Student: The target is a type II toxin-antitoxin system HicB family antitoxin from Actinomycetota, possibly just one domain of it.

Target sequence: MQHILITPSLFNGGVTEQSEKTIELTAVLWADPEGGFCALNPETGSASQGATEAEALANLAQATELYLEEFPLPSGQRPVVTTFRIADVA

Starting minibinder: MEKQKYKVFLFFKFKDGKPSGIAFDIETEEEDIEKVKEKIKEEVEKNAKSEDFKSEFLKKPEKREHLQRIFKRFGELEIVDVKLYKIN

Co-folded model of the target and the binder:
């Protein structure tokens, strides 16, 4: 099952202005066996919980912003999500 | 003596009610998950008020510095949950 990174889209009709610089960070989400969802930002080690995926993700953004107030974003090592194959062991 | 490896998620709230959390890895000889959780909570709570945050569980300096700066900036926090996932 895939995990989806969703950025909110805002449409501003009439005049397009570049307002704020944003950064895109990785979120890993999973269902908590005890209910709700947990999230992790691998770049900073920030984590969160929420009753829904959206809540967990919003809380993750807040936790990650707090990290970045004290520490720079770690450079160079963004996670890559990929697949690989192995030989059949049977 | 075999060591157990866990990925830990520490979840907490600041005094203003805002939730946050941090993830880190630990190694311990303790096999009882609930005892590991209790010890993590004790160390975090004791060291939150200390200038010298030492933990037998937080071996990476950047994780110690991260928690220490959070504690210094926000004063009190409430630990909401500790989740452990066995790695080996």

Tutor: Every structure and outcome here is a computed prediction, with no binding measurements behind it.

Student: The first round is p.Phe9Ile/p.Lys18Glu/p.Glu65Trp. The binder's Phe9, on strand 1, rests against the target's Trp30, Leu40 and Ala47, while Lys18 meets target Gln62 and Glu65 meets target Phe71. Is the binder predicted to be stickier?

Tutor: No, far less sticky, so the starting design remains the incumbent. No reliable bound arrangement emerges. Losing a broad ring from a hydrophobic patch could be costly, but the three mutations cannot be separated.

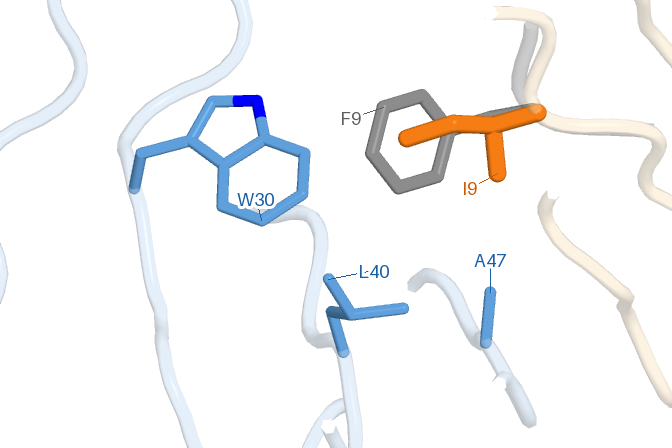
The binder's p.Phe9Ile beside target Trp30, Leu40 and Ala47, with the old side chain gray, the new one orange and target residues blue. Here and below, any dashes link polar atoms that lie close in one sampled model; the text follows the consensus of the predictions, so the two can differ.

Student: Next is p.Lys18Leu/p.Val80Ala/p.Asp81Asn. Lys18 lies against target Gln62. On strand 3, Val80 grazes target Gln49, and Asp81 hydrogen-bonds to it while near the target's acidic Asp32 and Glu34. Is predicted binding impaired?

Tutor: Yes, and the incumbent stays. Leu18 still meets Gln62, Ala80 loses touch with the target, and Asn81 keeps the hydrogen bond without the charge repulsion. That relief ought to help, so the contacts don't readily explain the decline.

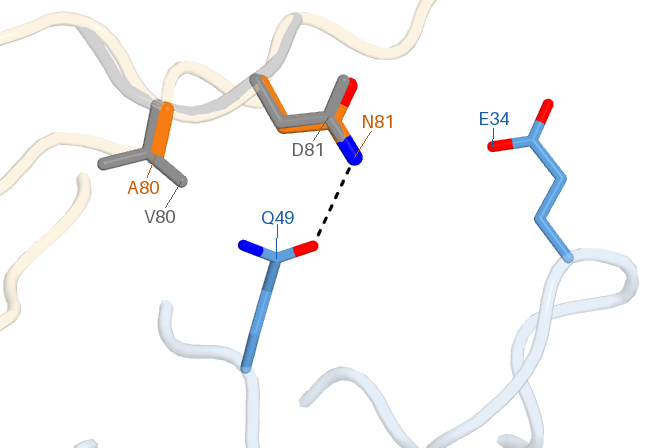
The binder's p.Asp81Asn and p.Val80Ala with target Glu34 and Gln49.

Student: Ser20, on strand 2, only brushes target Ala47, Ala63 and Leu66. Is modelled binding preserved in p.Ser20Gly?

Tutor: No, it's greatly reduced, with no dependable docking, and we keep the incumbent. The neighboring Gly21, along with Ala23, pairs backbone to backbone with the target's strand at Ala47 and Gly45. Another glycine may make that stretch too flexible to pair well.

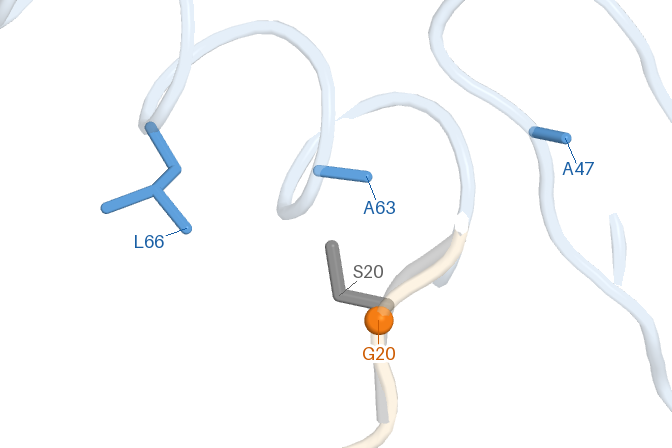
The binder's p.Ser20Gly with target Ala47, Ala63 and Leu66.

Student: Phe14, on strand 1, leans on Leu66 in the target's helix. Should we expect p.Phe14Leu to be stickier?

Tutor: No, about equally sticky, so it isn't adopted. Leucine reaches the same target residue, suggesting that this hydrophobic contact doesn't require a ring.

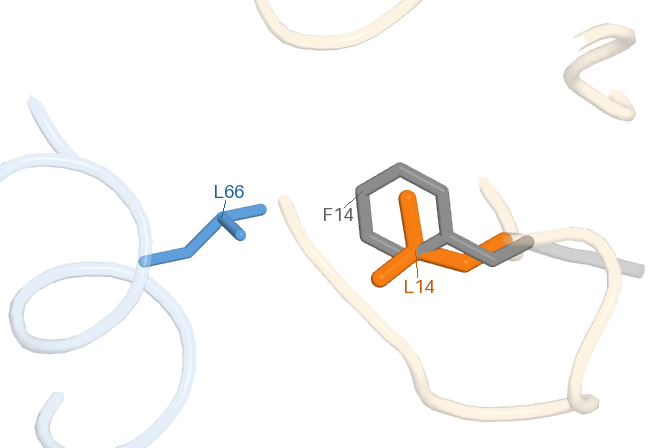
The binder's p.Phe14Leu with target Leu66.

Student: In p.Glu2Pro/p.His66Phe/p.Val82Ile, only His66, on helix 2, starts with steady contacts, against target Tyr67 and Phe71. Does the combination impair predicted binding?

Tutor: No, it improves binding, and all three mutations enter the new incumbent. Phe66 keeps those aromatic partners, while Pro2 and Ile82 stay off the interface. The binder's Ile70 now reaches target Leu66, though Lys83 leaves target Cys38. A less polar ring plausibly suits aromatic neighbors, but the credit belongs to the set.

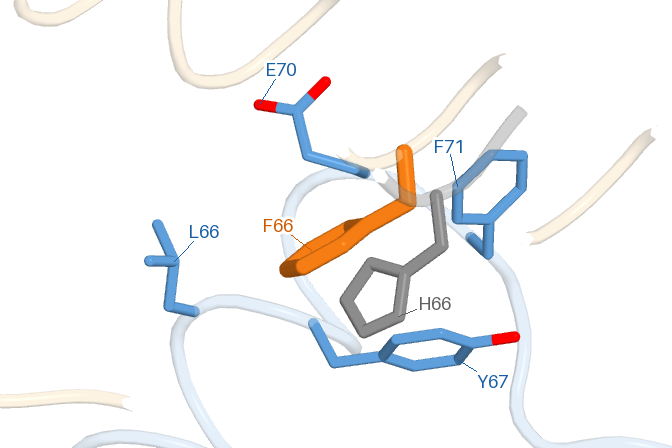
The binder's p.His66Phe with target Leu66, Tyr67, Glu70 and Phe71.

Student: Consider p.Phe11Tyr/p.Asp81Met/p.Ile87Val. Phe11, on strand 1, covers target Cys38, Ala47, Ser48 and Gln49. Asp81 hydrogen-bonds to Gln49, and Ile87 sits in a loop without steady contact. Is modelled binding preserved?

Tutor: No, it drops sharply, and the incumbent stands. Tyr11 misses Cys38, Met81 merely rests on Gln49, and the binder's Tyr85 loses its hydrogen bond to target Trp30. The added hydroxyl may fit poorly, though the lost hydrogen bonds could matter as much.

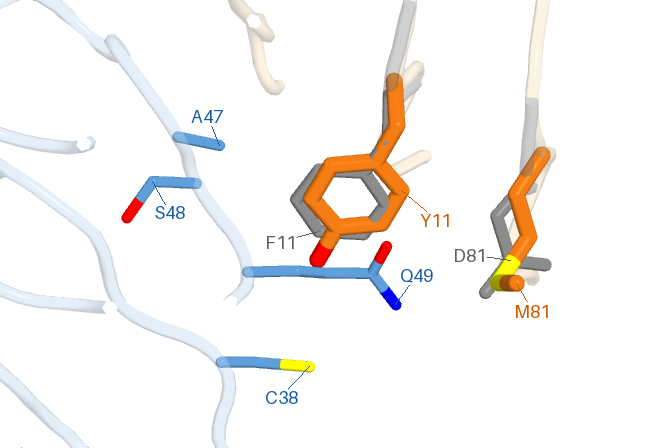
The binder's p.Phe11Tyr and p.Asp81Met with target Cys38, Ala47, Ser48 and Gln49.

Student: Now p.Lys18Gln/p.Ala23Glu/p.Phe66Leu. In the incumbent, Lys18 just skims target Gln62, Ala23 pairs with the backbone of target Gly45, and Phe66 meets target Tyr67 and Phe71. Is the prediction stickier?

Tutor: No, less sticky, so none is kept. Gln18 and the binder's Leu66 retain their partners, and Glu23 adds packing on target Leu40 and Gly45. However, the binder's Pro19 loses its backbone hydrogen bond to Gln62. A charge beside greasy Leu40, or the missing ring, might be responsible.

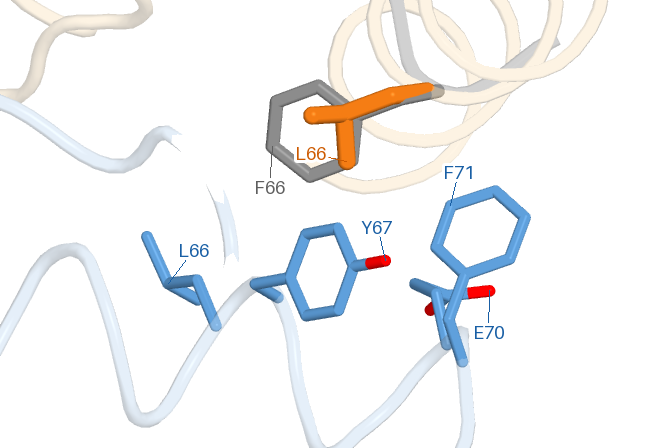
The binder's p.Phe66Leu with target Leu66, Tyr67, Glu70 and Phe71.

Student: What about p.Gly21Ala/p.Ala23Gln/p.Arg73Lys? Gly21 and Ala23 make the strand pairing with target Ala47 and Gly45, and Arg73, on helix 2, forms salt bridges to target Glu69 and Glu70. Is computed binding impaired?

Tutor: Yes, severely, and the incumbent holds. The model finds no convincing placement for this variant. Larger side chains may crowd the closely paired strands, although no mutation is isolated here.

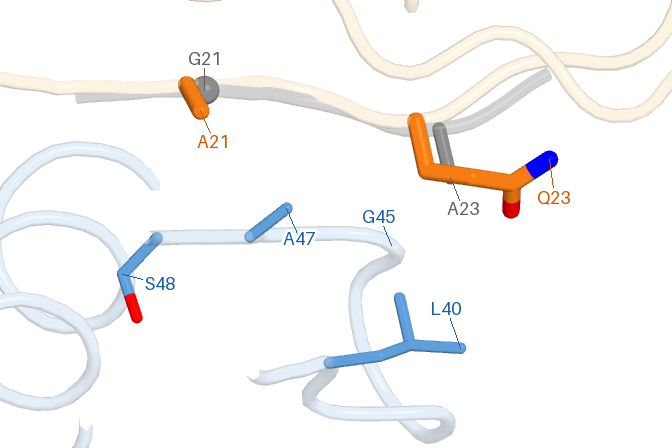
The binder's p.Gly21Ala and p.Ala23Gln with target Leu40, Gly45, Ala47 and Ser48.

Student: Take p.Phe14Trp/p.Ile22Ala/p.Arg69Lys. Phe14 contacts target Leu66, and Ile22 grazes target Gly45, Ser46 and Ala47. Arg69 lies against target Glu70 and Phe71, holding Glu70 by a salt bridge and a hydrogen bond to its backbone. Is predicted binding preserved?

Tutor: No, it's much reduced, so the incumbent carries on. Trp14 keeps its partner, Ala22 loses Ser46, and Lys69 retains the packing and salt bridge but not the hydrogen bond. The binder's Ile70 leaves target Leu66, while Lys83 regains target Cys38. Arginine's branched tip may offer something beyond charge, but shrinking Ile22 could also loosen the fold.

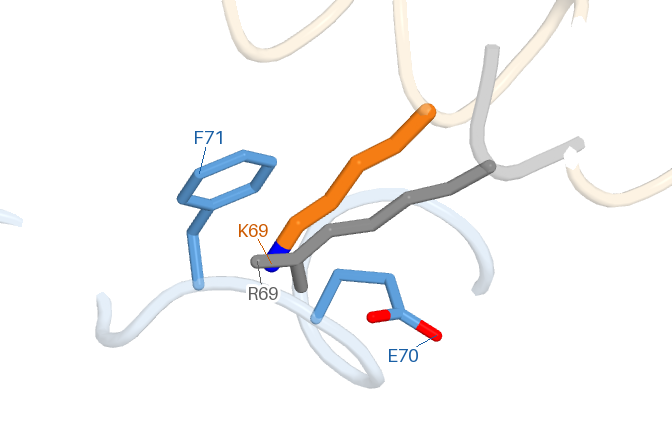
The binder's p.Arg69Lys with target Glu70 and Phe71.

Student: In p.Lys7Asn/p.Phe9Arg/p.Phe74Trp, Lys7 has no lasting contact, Phe9 sits on target Trp30 and Leu40, and Phe74, on helix 2, touches target Leu66. Is this expected to be stickier?

Tutor: No, much less sticky, and it is set aside. Asn7 makes no steady contact either, Arg9 and Trp74 keep the old partners, and Ile22 gains target Tyr67. The contacts reveal little, but putting a charge against a hydrophobic patch is a plausible cost.

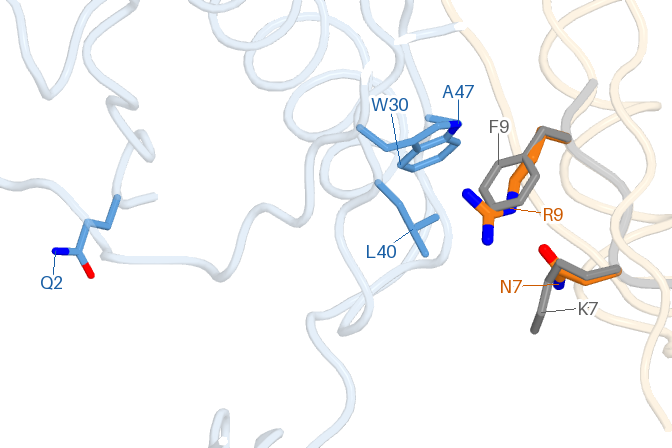
The binder's p.Phe9Arg and p.Lys7Asn with target Gln2, Trp30, Leu40 and Ala47.

Student: Does p.Phe74Lys alone, replacing that ring against target Leu66, impair modelled binding?

Tutor: No, binding is left essentially intact, though the incumbent isn't replaced. Lys74 hardly reaches target Leu66, but the binder's Phe66 now packs there. That may compensate, and the ring at 74 seems dispensable.

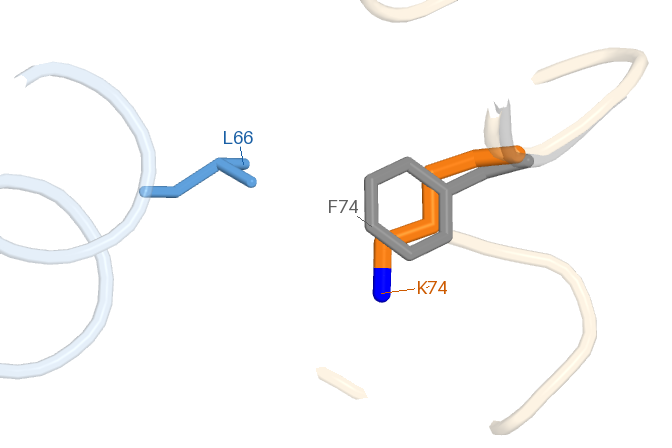
The binder's p.Phe74Lys with target Leu66.

Student: Then comes p.Phe14Trp/p.Arg69Phe/p.Phe74Gln. Both phenylalanines contact target Leu66, and Arg69 grips target Glu70 and lies on Phe71. Is binding preserved in the prediction?

Tutor: No, it's reduced, and the incumbent remains. Trp14 holds its contact, Gln74 has none, and Phe69 only packs on Glu70. The binder's Arg73 also loses its bridge to Glu70, and Ile70 leaves target Leu66. Lys83 gains packing on target Asp32 and Cys38, and Asp81 escapes Asp32's repulsion. Since position 74 tolerated lysine, the lost charge pairing is a likelier cause, though Trp14 may contribute.

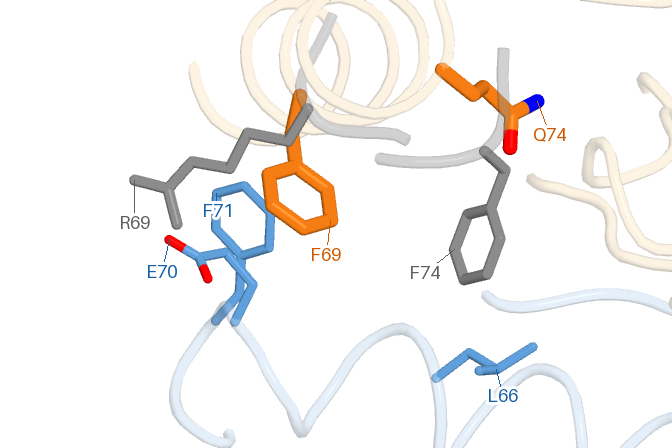
The binder's p.Arg69Phe and p.Phe74Gln with target Leu66, Glu70 and Phe71.

Student: The binder's Ile70, on helix 2, rests on target Leu66. Does p.Ile70Leu make it stickier in the model?

Tutor: Yes, stickier, and this becomes the incumbent. Leu70 keeps that contact, the binder's Phe66 adds target Glu70, and Lys83 packs on target Asp32 and Cys38. Leucine branches farther from the backbone and generally suits helices better, so it may seat this helix more comfortably.

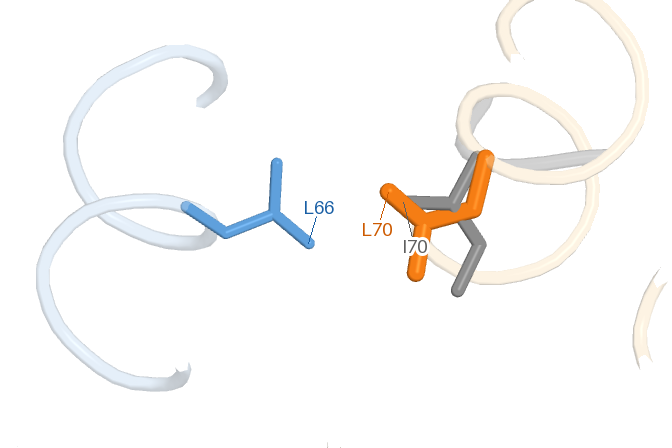
The binder's p.Ile70Leu with target Leu66.

Student: Phe9 spans target Trp30, Leu40 and Ala47 in this incumbent. Does p.Phe9Val impair predicted binding?

Tutor: Yes, heavily, so Phe9 stays. Valine only skims Trp30 and Ala47 and misses Leu40. It is hydrophobic and suits a strand, but is apparently too short to fill this space.

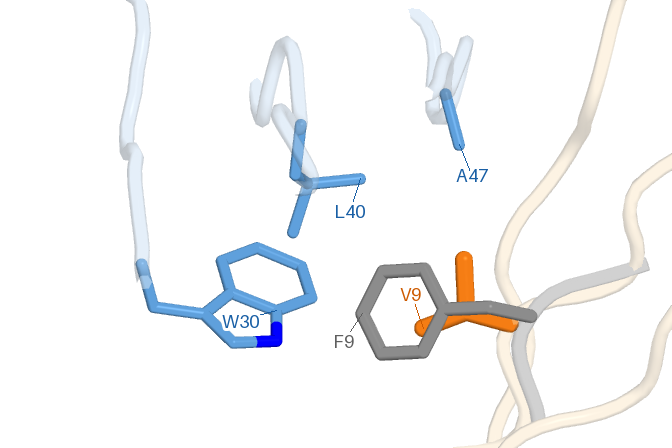
The binder's p.Phe9Val with target Trp30, Leu40 and Ala47.

Student: Next is p.Phe9Tyr/p.Phe66Ile/p.Asp81Glu. Phe9 covers that same patch, Phe66 meets target Tyr67, Glu70 and Phe71, and Asp81 bonds to target Gln49 near Asp32. Is computed binding preserved?

Tutor: No, it falls steeply, leaving the incumbent in place. Tyr9 loses Ala47, Ile66 loses Glu70, and Glu81 keeps its hydrogen bond but now approaches target Glu34 as well as Asp32. The binder's Leu70 and Tyr85 also stop packing on target Leu66 and Trp30, respectively. Looser packing and extra repulsion could both contribute.

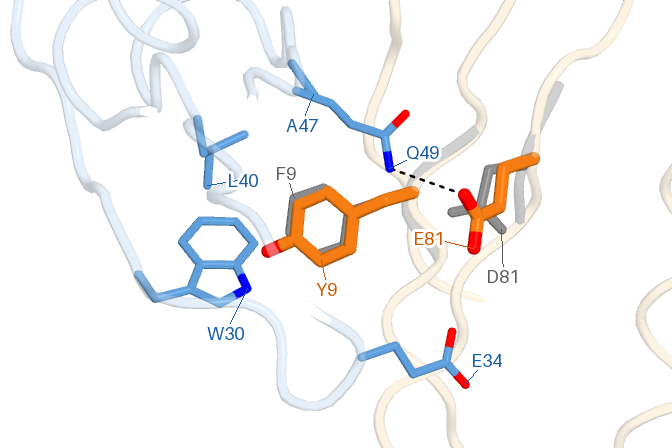
The binder's p.Phe9Tyr and p.Asp81Glu with target Trp30, Glu34, Leu40, Ala47 and Gln49.

Student: And p.Phe9Ile by itself, replacing the ring on target Trp30, Leu40 and Ala47? Is that predicted to be stickier?

Tutor: No, less sticky, though the drop is milder than with valine. The incumbent stays. Ile9 packs only on Trp30. The binder's Ile22 and Ala23 settle against target Gly45, and Ile22 against Tyr67, but Glu65 and Lys83 lose packing. Isoleucine's extra carbon probably replaces only part of the ring's bulk.

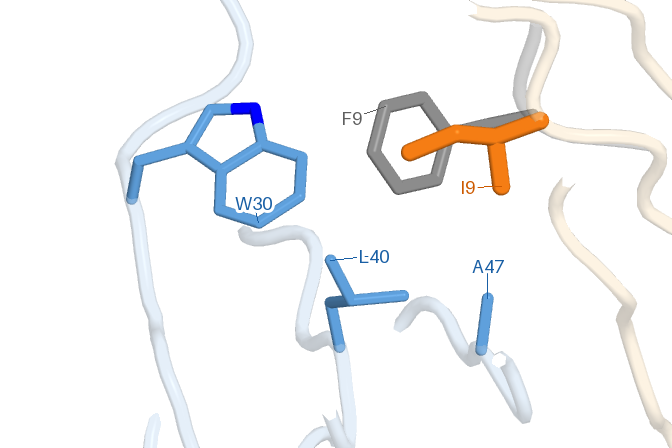
The binder's p.Phe9Ile with target Trp30, Leu40 and Ala47.

Student: In p.Ser20Gly/p.Arg73Lys/p.Glu76Pro, Ser20 lightly touches target Ala47, Ala63 and Leu66, Arg73 bridges to target Glu69 and Glu70, and the loop residue Glu76 has no steady partner. Is modelled binding impaired?

Tutor: Yes, greatly, and nothing is carried forward. Gly20 brushes only Ala47, Lys73 keeps the salt bridges, Pro76 stays clear, and Asp81 is no longer close to target Asp32. Glycine at 20 is the leading suspect because it did so poorly alone, though the others aren't cleared.

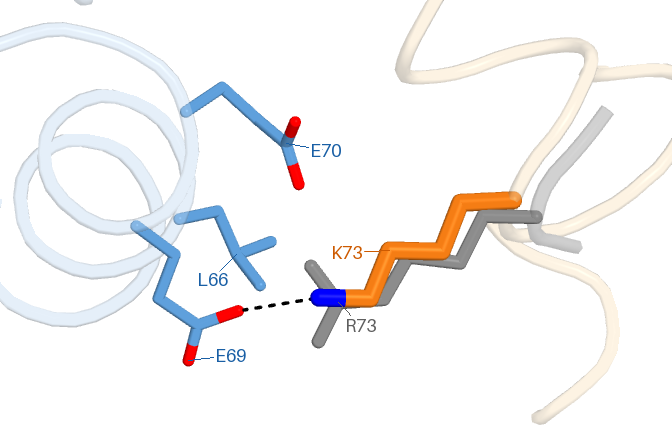
The binder's p.Arg73Lys with target Leu66, Glu69 and Glu70.

Student: Ile22, on strand 2, makes only glancing contact with target Gly45, Ser46 and Ala47. Is predicted binding preserved in p.Ile22Phe?

Tutor: No, it's reduced, so isoleucine stays. Phe22 packs on target Gly45 and Tyr67, but the binder's Phe66 loses target Glu70, and Lys83 loses its packing on target Asp32 and Cys38. The ring may win local contact by nudging the rest of the binder out of position.

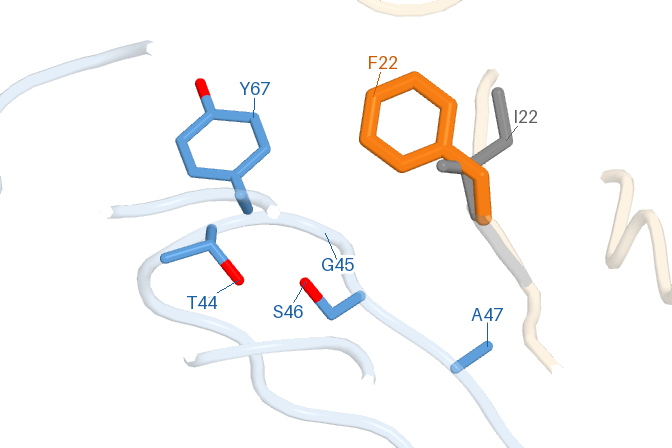
The binder's p.Ile22Phe with target Thr44, Gly45, Ser46, Ala47 and Tyr67.

Student: Phe11 lies across target Cys38, Ala47, Ser48 and Gln49. Would p.Phe11Ser be stickier, by prediction?

Tutor: No, far less sticky, and the incumbent is retained. Ser11 hydrogen-bonds to Gln49 but gives up the ring's packing, and the binder's Lys83 loses its salt bridge to target Glu34. A small polar contact seems a poor exchange for covering that surface.

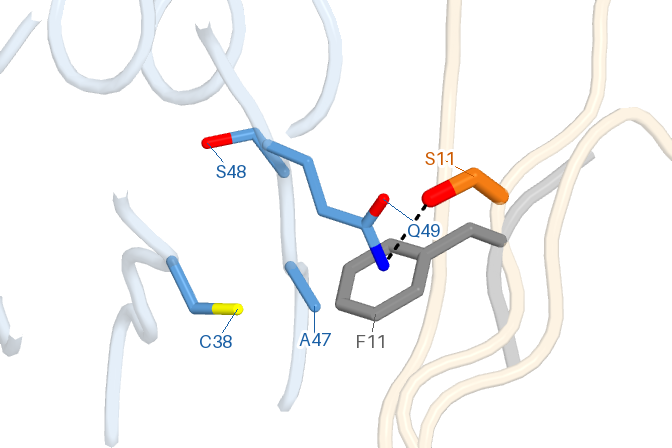
The binder's p.Phe11Ser with target Cys38, Ala47, Ser48 and Gln49.

Student: Which design is best overall?

Tutor: The one carrying p.Glu2Pro/p.His66Phe/p.Ile70Leu/p.Val82Ile. It is predicted to bind far better than the start, with a confidently modelled interface.

Final sequence: MPKQKYKVFLFFKFKDGKPSGIAFDIETEEEDIEKVKEKIKEEVEKNAKSEDFKSEFLKKPEKREFLQRLFKRFGELEIVDIKLYKIN

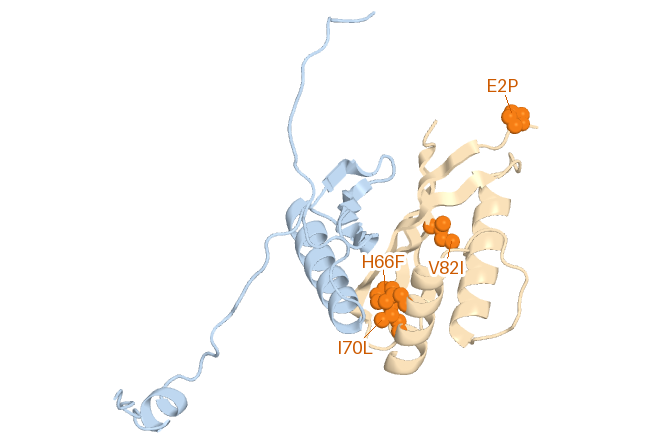
The final complex, with the target pale blue, the binder pale orange and side chains that differ from the start as orange spheres.

Student: So what does this target want from a binder?

Tutor: The predictions favor phenylalanines at binder positions 9 and 11, covering the target's sheet around Trp30, Cys38, Leu40 and Ala47. Beside them, binder Gly21 and Ala23 pair with the target's strand, supported by Ser20 and Ile22.

Against the target's helix, they favor leucine at binder position 70 on target Leu66 and, less certainly, phenylalanine at 66 against target Tyr67 and Phe71. Binder positions 14 and 74 are more forgiving, accepting leucine and lysine respectively.

The best design also answers the target's acidic residues with positive charge: Arg69 and Arg73 face target Glu69 and Glu70, and Lys83 faces target Asp32 and Glu34. Binder Asp81 and Tyr85 add hydrogen bonds to target Gln49 and Trp30. None of these was changed alone, so their individual worth is uncertain.

The predictions argue most clearly against smaller side chains at binder positions 9 and 11, glycine at 20 and a bulky ring at 22. Combined mutations also suggest avoiding polar additions at 9 and 11, larger residues at 21 and 23, and the loss of Arg69.